The binder covered a largely hydrophobic, helical surface near the N-terminus of demethylmenaquinone methyltransferase, with charged and polar groups along its rim. Statements about binding reflect how good an interface looked in computation, and neither the structures nor the outcomes were checked by experiment.

Target sequence: MKLSRNATLKIHYLLDQFCPPVVRDSGAFIALPFRMLFGSRSRYFKEFKEKNPRYSAEDYREVYRAVDEVLIQRPTDLNTECIEAITSSLAGESVLDVGCGRGLLAGVISNTHQVTGLDMLISDEIRSLYPAVTFVEGFIEDLPFEDNAFDTVVCTHTLEHVQNLFLAISELRRVAAQRLIIVVPRQRPYRYTFDLHLHFFPYEHSLLNLIGPGYDNSCITVGGDLFYTENVTAQAQAKE

Starting binder, an 80-residue minibinder with three helices: DEDEREELQKLAREFMEAMEKQYAKARRARAELFGDDDEDEDEEDEEFQEELEEMGQIFKSNPGFLLFYMAIFEIIFNDN

Here is the predicted structure of the unmutated complex.
């Protein structure tokens, strides 16, 4: 049983507007919805946020392997407006899609750019579906690429999942030669969510303050998500 | 009032029965798609029954939440 993004947004809206935190954050309240959606794997969704600080990188990966089939997965978590905004904002010829998921965005970009898609788990089915995309299994906290390897780096619906957020941002900046694009859900922090999110970005300033100063940056809301861009090349050239 | 409480109790029981039917349906669908894991499924069934019973007690004590909780599940079930 899988939940569409629209249904997820409706549920979160109802919980946010009409359910006190003391009720929403209780295990008794969330148990049945989690049981219906996740079955035997509901334990992972109840415990992940609390146990993650003690997980090794391998423990973290094992959780994702264990829930991969029941995780709320869609062809993409991106709305159409974000896809259009991303494809209109690409600089240069080479693009890295970090957290490429099922590959839809990377596939779209491959029509016009040389794209590499990176995620922790990439199936043979996805590789076959998008043969023009170079797929690499890897981790955002230790990207297997050289400095400035890609003209544009895109990271969508990924930073909310990572164990070391600041290291992840540092890696994204390290491999980007011209532009960095980040998209995250606009979401208030909750004890229980229908996902494995570790980080929550309720406002544009929440993301901006966390990312820190970026050269020629912008953060706006696009289709309900936070859409962040920064330019890397202008700052590097100015230093020279 | 007593009549309204009885109607809410009946609705809660009907909701709980619907939950059991949906649970059984979802469990069969997952087993067909992903294969069975009999040991995990037995533990899951026990956990589900405990969760269902606990929620039933909460509805008895807090009948105002029943309709809200049903609305969440309407979204969940109609999205399948």
């Amino acid at each position: 049983m899988k939940l569409s993004r629209n249904a997820t947004l409706k549920i979160h809206y109802l919980l946010d507007q009409f359910c006190p935190p003391v009720v929403r954050d209780s295990g008794a309240f969330i148990a049945l919805p989690f049981r219906m959606l996740f079955g035997s794997r509901s334990r992972y969704f109840k415990e992940f946020k609390e146990k993650n600080p003690r997980y090794s990188a391998e423990d973290y990966r094992e959780v994702y392997r264990a829930v991969d089939e029941v995780l709320i997965q869609r062809p993409t978590d991106l709305n159409t407006e974000c896809i259009e905004a991303i494809t209109s904002s690409l600089a240069g010829e080479s693009v890295l899609d970090v957290g490429c998921g099922r590959g839809l965005l990377a596939g779209v970009i491959s029509n016009t750019h040389q794209v590499t898609g990176l995620d922790m788990l990439i199936s043979d089915e996805i590789r076959s579906l998008y043969p023009a995309v170079t797929f690499v299994e890897g981790f955002i906290e230790d990207l297997p690429f050289e400095d400035n390897a890609f003209d544009t780096v895109v990271c969508t619906h990924t930073l909310e999942h990572v164990q070391n957020l600041f290291l992840a941002i540092s890696e994204l900046r390290r491999v980007a030669a011209q532009r960095l694009i980040i998209v995250v859900p606009r979401q208030r922090p909750y004890r229980y969510t229908f996902d494995l999110h570790l980080h929550f970005f309720p406002y544009e300033h929440s993301l901006l303050n966390l990312i820190g100063p970026g050269y020629d940056n912008s953060c706006i809301t696009v289709g309900g998500d936070l859409f962040y861009t920064e330019n890397v090349t202008a700052q590097a050239q100015a230093k020279e | 009032d007593e009549d309204e409480r009885e109607e809410l109790q009946k609705l809660a029981r009907e909701f709980m029965e619907a939950m059991e039917k949906q649970y059984a349906k979802a469990r069969r669908a997952r087993a067909e798609l992903f294969g069975d894991d009999d040991e995990d499924e037995d533990e899951e069934d026990e956990e589900f029954q405990e969760e269902l019973e606990e929620m039933g007690q909460i509805f008895k004590s807090n009948p105002g939440f029943l309709l809200f909780y049903m609305a969440i599940f309407e979204i969940i079930f109609n999205d399948n």

Each step edited the binder and was compared with the reference, meaning the best design up to that point. Edits came in pairs, so their individual effects could only be inferred.

Step 1 introduced D40E and I76M, and predicted binding was preserved. The longer Glu40, in a binder loop, gained a hydrogen bond to target Ser40. In helix 3, Met76 kept target Pro33 and Leu37 but exchanged Ile11 for Leu3, suggesting that a flexible hydrophobic chain could serve here. Binder Asn80 lost its hold on the target's N-terminus, and the reference stood.

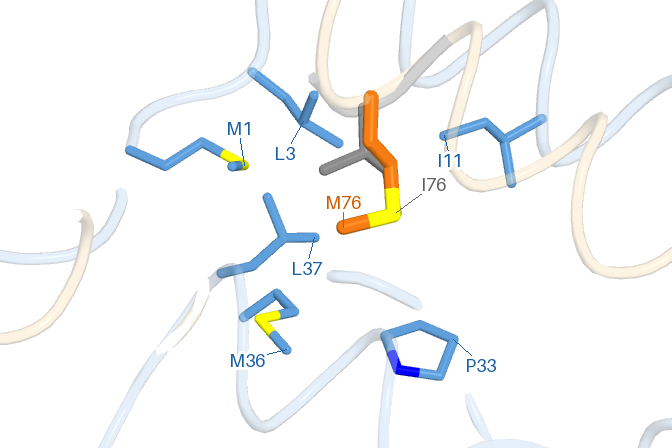
I76M near target Leu3, Ile11, Pro33 and Leu37, with the old side chain gray, the new one orange and target residues blue. In every panel, a dashed line is a polar contact in that particular model; the discussion ignores those that don't recur across predictions.

In step 2, the E44Q and Y69M variant's predicted engagement with the target faded. Gln44, in helix 2, hydrogen-bonded to target Arg35 but lost the glutamate's bond to the Ser40 backbone. Met69, in helix 3, lacked the tyrosine hydroxyl and gave up both a bond to the target's Phe29 backbone and contact with Leu32. Either loss could explain why the pair fell short.

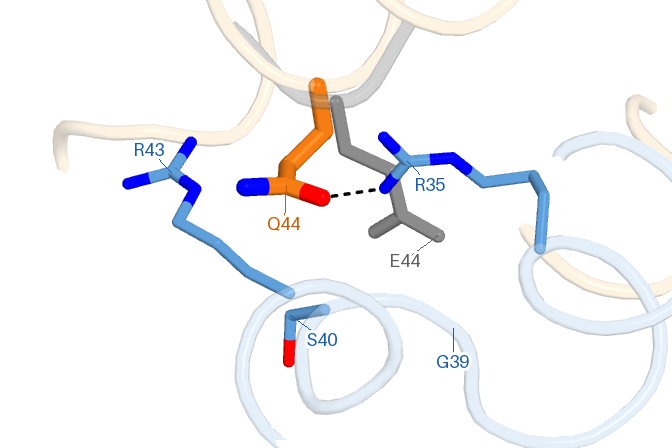
E44Q with target Arg35, Gly39 and Ser40.

After L52I and F73I in step 3, the binder was expected to hold the target far more loosely, and could not be placed reliably. Leu52 in helix 2 had touched target Leu32, while Phe73 in helix 3 had spanned Leu32, Pro33 and Met36. Isoleucine branches close to the backbone and may have fitted this patch poorly.

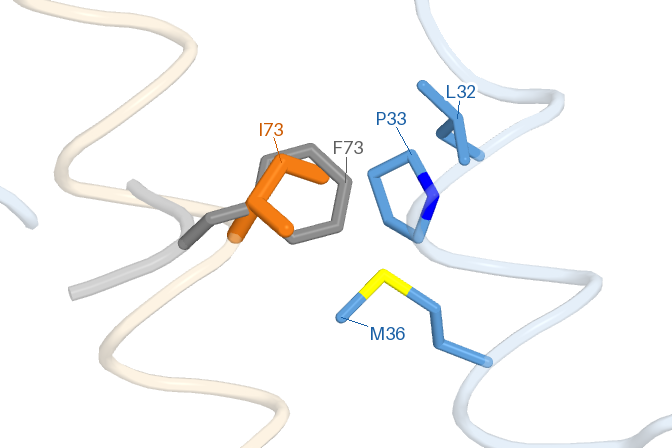
F73I with target Leu32, Pro33 and Met36.

Step 4, E47H with F65I, came out ahead in the predictions and became the reference. His47, in helix 2, replaced a salt bridge to target Arg35 with close packing against it. In helix 3, Phe65 had only grazed target Val23, whereas Ile65 settled against Val23 and Phe29, perhaps because it was more compact. Binder Arg30 also gained a hydrogen bond to the target's Met36 backbone.

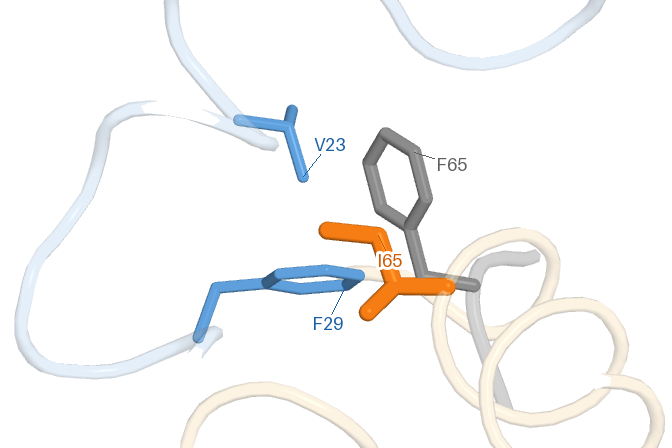
F65I with target Val23 and Phe29.

Step 5 introduced F48N and E51I, and predicted binding was greatly diminished, with no dependable arrangement of the complex. Both original helix 2 residues had lain against target Leu32, and Glu51 had formed a salt bridge with Arg35. Removing an aromatic cover and a complementary charge together was probably costly.

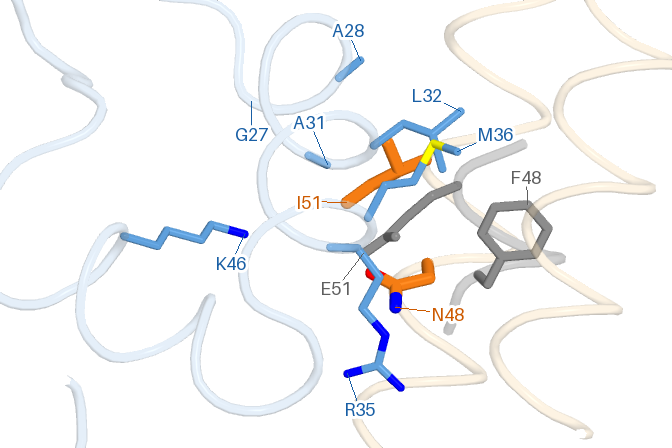
F48N and E51I near target Ala31, Leu32, Arg35 and Met36.

In step 6, the R30A and E44V variant's computed engagement fell sharply, leaving its position uncertain. Arg30 in helix 1 had bonded to the target's Met36 backbone, and Glu44 to Arg35 and the Ser40 backbone. Neither new side chain could form hydrogen bonds or salt bridges.

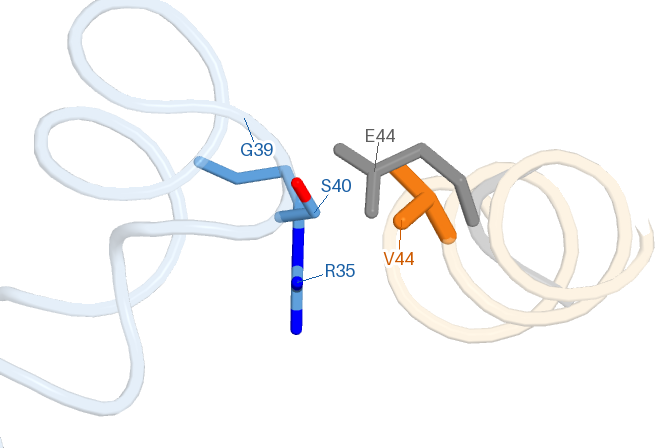
E44V with target Arg35, Gly39 and Ser40.

After E44N and F73L in step 7, the modelled hold was far looser than the reference's. The short, neutral Asn44 hydrogen-bonded to target Arg35 but lost the salt bridge and the link to Ser40. Leu73 retained only Pro33, suggesting that it could not cover the ring's footprint.

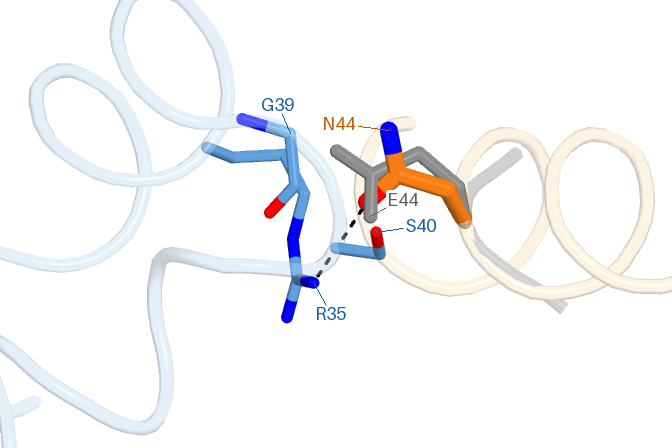
E44N with target Arg35, Gly39 and Ser40.

Step 8, F68M with F73Y, was predicted to finish behind the reference. Met68, in helix 3, kept target Phe18, Cys19 and Phe29 but lost Leu14 and Leu15. Tyr73 traded packing against target Leu32 for a hydrogen bond to its backbone. That bond may not have repaid the cost of bringing a hydroxyl into a nonpolar patch.

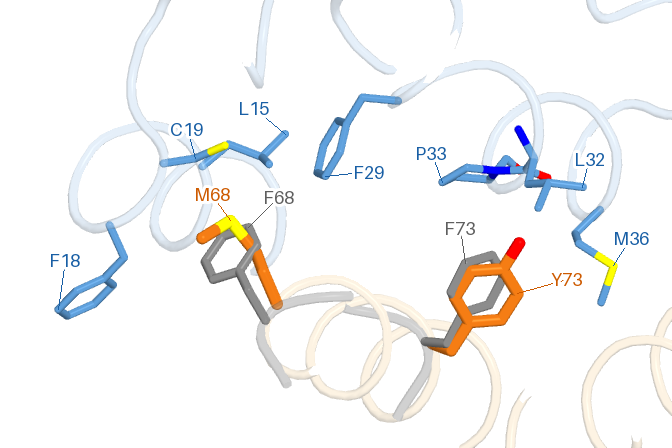
F68M and F73Y among target Phe18, Cys19, Phe29, Leu32, Pro33 and Met36.

Step 9 introduced I76Y and N80W, and predicted binding dropped steeply, with no credible placement. Ile76 had sat against target Ile11 and Leu37, and the terminal Asn80 had touched Met1 and bonded to the Lys2 backbone. The bulky rings may have crowded this end of the interface.

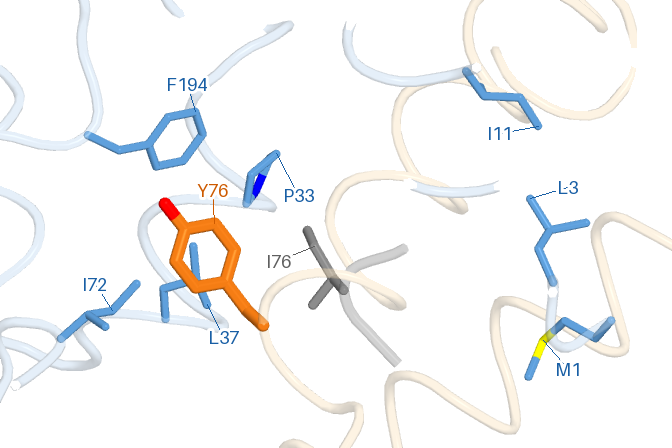
I76Y near target Leu3, Ile11, Pro33 and Leu37.

In step 10, the Y23W and G64L variant's predicted engagement intensified, making it the reference. In helix 1, Tyr23 had touched only target Met36, while the broader Trp23 also reached Arg35. Neither Gly64 nor Leu64 made lasting contact with the target, though leucine may have steadied helix 3.

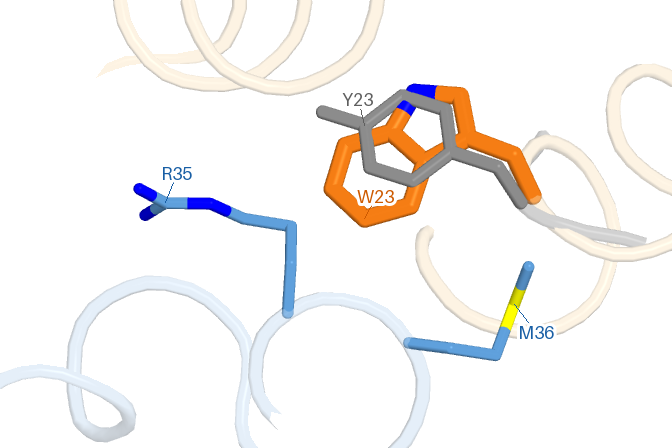
Y23W with target Arg35 and Met36.

After R30F and L33Q in step 11, the expected hold was much weaker, and the binder had no well-defined position. In helix 1, Arg30 had bonded to the target's Met36 backbone and lain along Phe38 and Gly39, while Leu33 had touched Glu69. Phenylalanine could not donate that bond, and glutamine made the neighbouring site polar.

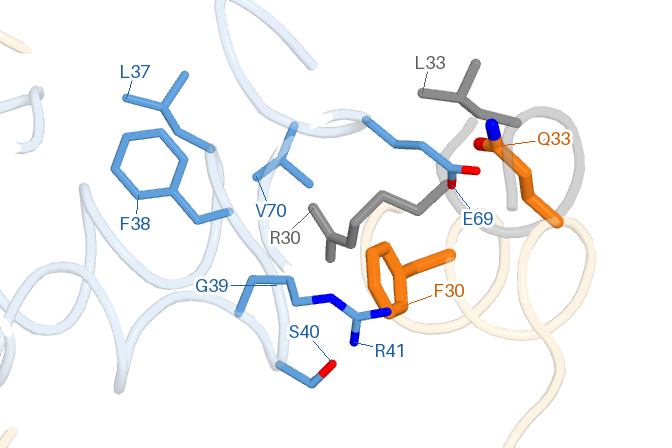
R30F and L33Q near target Phe38, Gly39 and Glu69.

Step 12, D42A with H47L, came out level in the predictions, so the reference stayed. Binder position 42 had no persistent target contact in either form. Leu47 rested against target Arg35 as histidine had, suggesting that the contact needed no particular polar group.

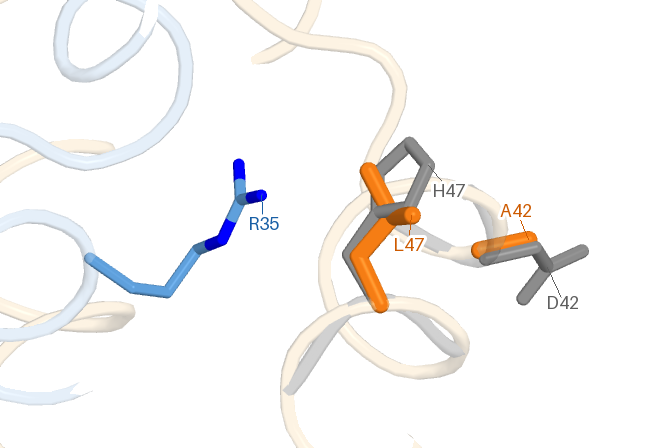
D42A and H47L with target Arg35.

Step 13 introduced E54T and F68I, and predicted binding was enhanced, so both were carried forward. Thr54 in helix 2, like the glutamate, merely brushed target Ala28. Ile68 kept target Cys19 and exchanged Phe18 and Pro20 for Phe29, while binder Ala71 reached Leu14. The smaller side chain may have let helix 3 settle differently, but the contacts did not clearly explain the gain.

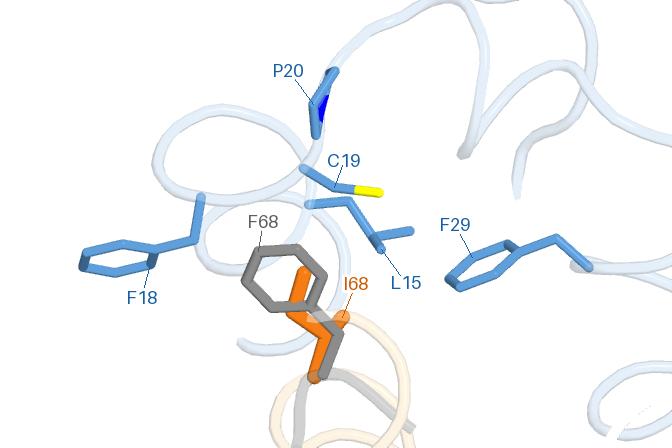
F68I among target Phe18, Cys19, Pro20 and Phe29.

In step 14, the E51P and F73Y variant's modelled engagement faded drastically, and no trustworthy complex emerged. Glu51 had touched target Ala31 and Leu32 and paired with Arg35. Proline removed that charge and probably distorted helix 2, while tyrosine again added a hydroxyl where Phe73 had covered target Leu32, Pro33 and Met36.

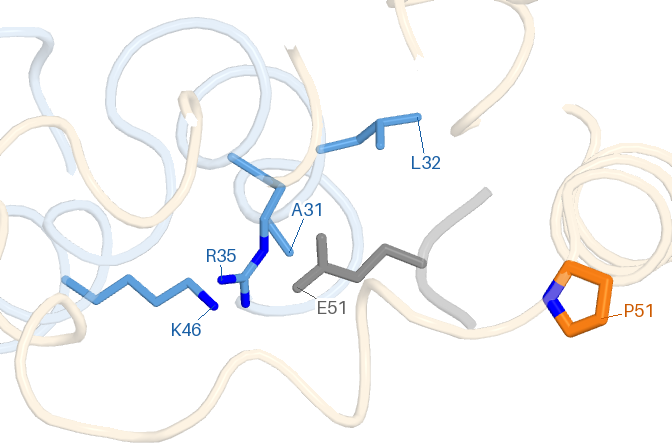
E51P, laid onto the earlier design's pose, with target Ala31, Leu32 and Arg35.

After R30N and I76V in step 15, the binder was predicted to hold more loosely. Asn30 lost the arginine's contacts with target Met36, Phe38 and Gly39, and Val76 kept Leu37 but lost Ile11. Both were plausibly too short. Links from the binder's loop to target Ser40 and Arg41 also diminished.

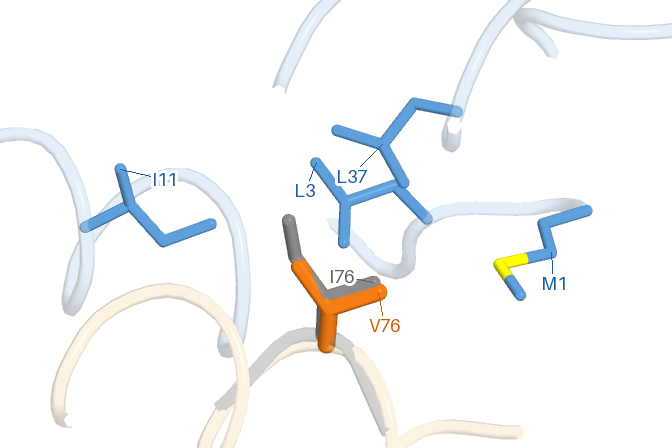
I76V with target Ile11 and Leu37.

Step 16, A29P with I75A, was predicted to fall far behind. Ala29 had only skimmed target Met1, so proline more likely mattered by disturbing helix 1. In helix 3, Ala75 kept target Ile11 but no longer reached Ala7 or Lys10. The binder's loop also lost its bonds to target Ser40 and Arg41.

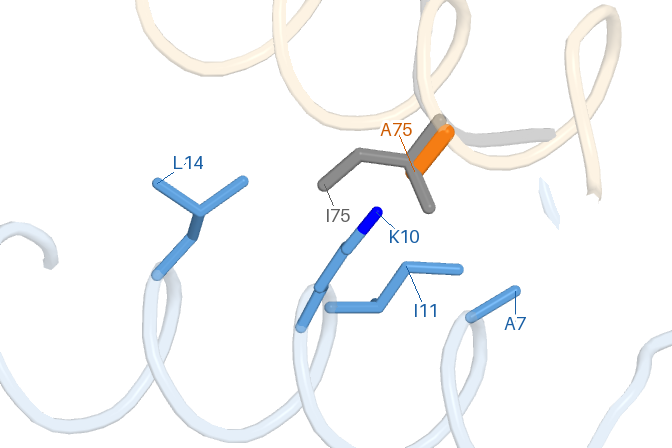
I75A with target Ala7, Lys10 and Ile11.

The best design was that of step 13, carrying Y23W, E47H, E54T, G64L, F65I and F68I. Its interface was confidently modelled and predicted to be far better than the starting one.

Final sequence: DEDEREELQKLAREFMEAMEKQWAKARRARAELFGDDDEDEDEEDEHFQEELETMGQIFKSNPLILLIYMAIFEIIFNDN

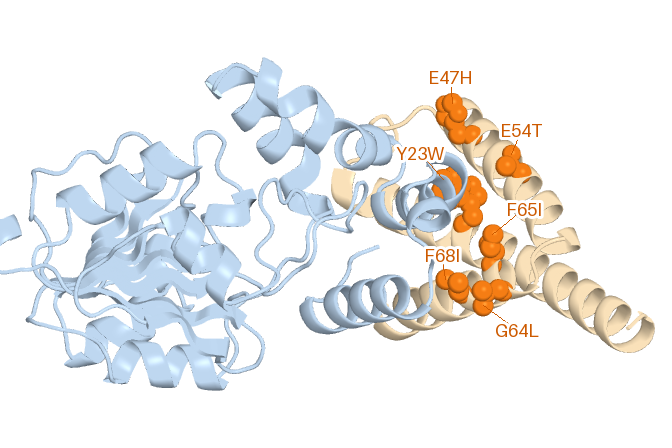
The whole final complex, with the target pale blue, the binder pale orange and side chains that differ from the start as orange spheres.

Overall, the predictions favored a hydrophobic centre fitted closely to the target. Binder Phe48, Leu52, Tyr69 and Phe73 gathered around target Leu32, with Tyr69 also bonding to the Phe29 backbone and Trp23 covering Arg35 and Met36. Compact isoleucines suited binder positions 65 and 68 beside target Phe29. Positions 75 and 76 appeared to need medium-sized aliphatic chains near target Ile11, although methionine was tolerated at 76.

At the rim, the predictions favored binder Glu44 and Glu51 paired with target Arg35, and the long Arg30 reaching the Met36 backbone. Binder position 47 accepted histidine or leucine. Subject to the pairing of edits, the changes to avoid were neutralizing those rim charges, replacing Phe73, shrinking positions 75 or 76, adding large rings at the binder's C-terminal end, and placing proline within a helix.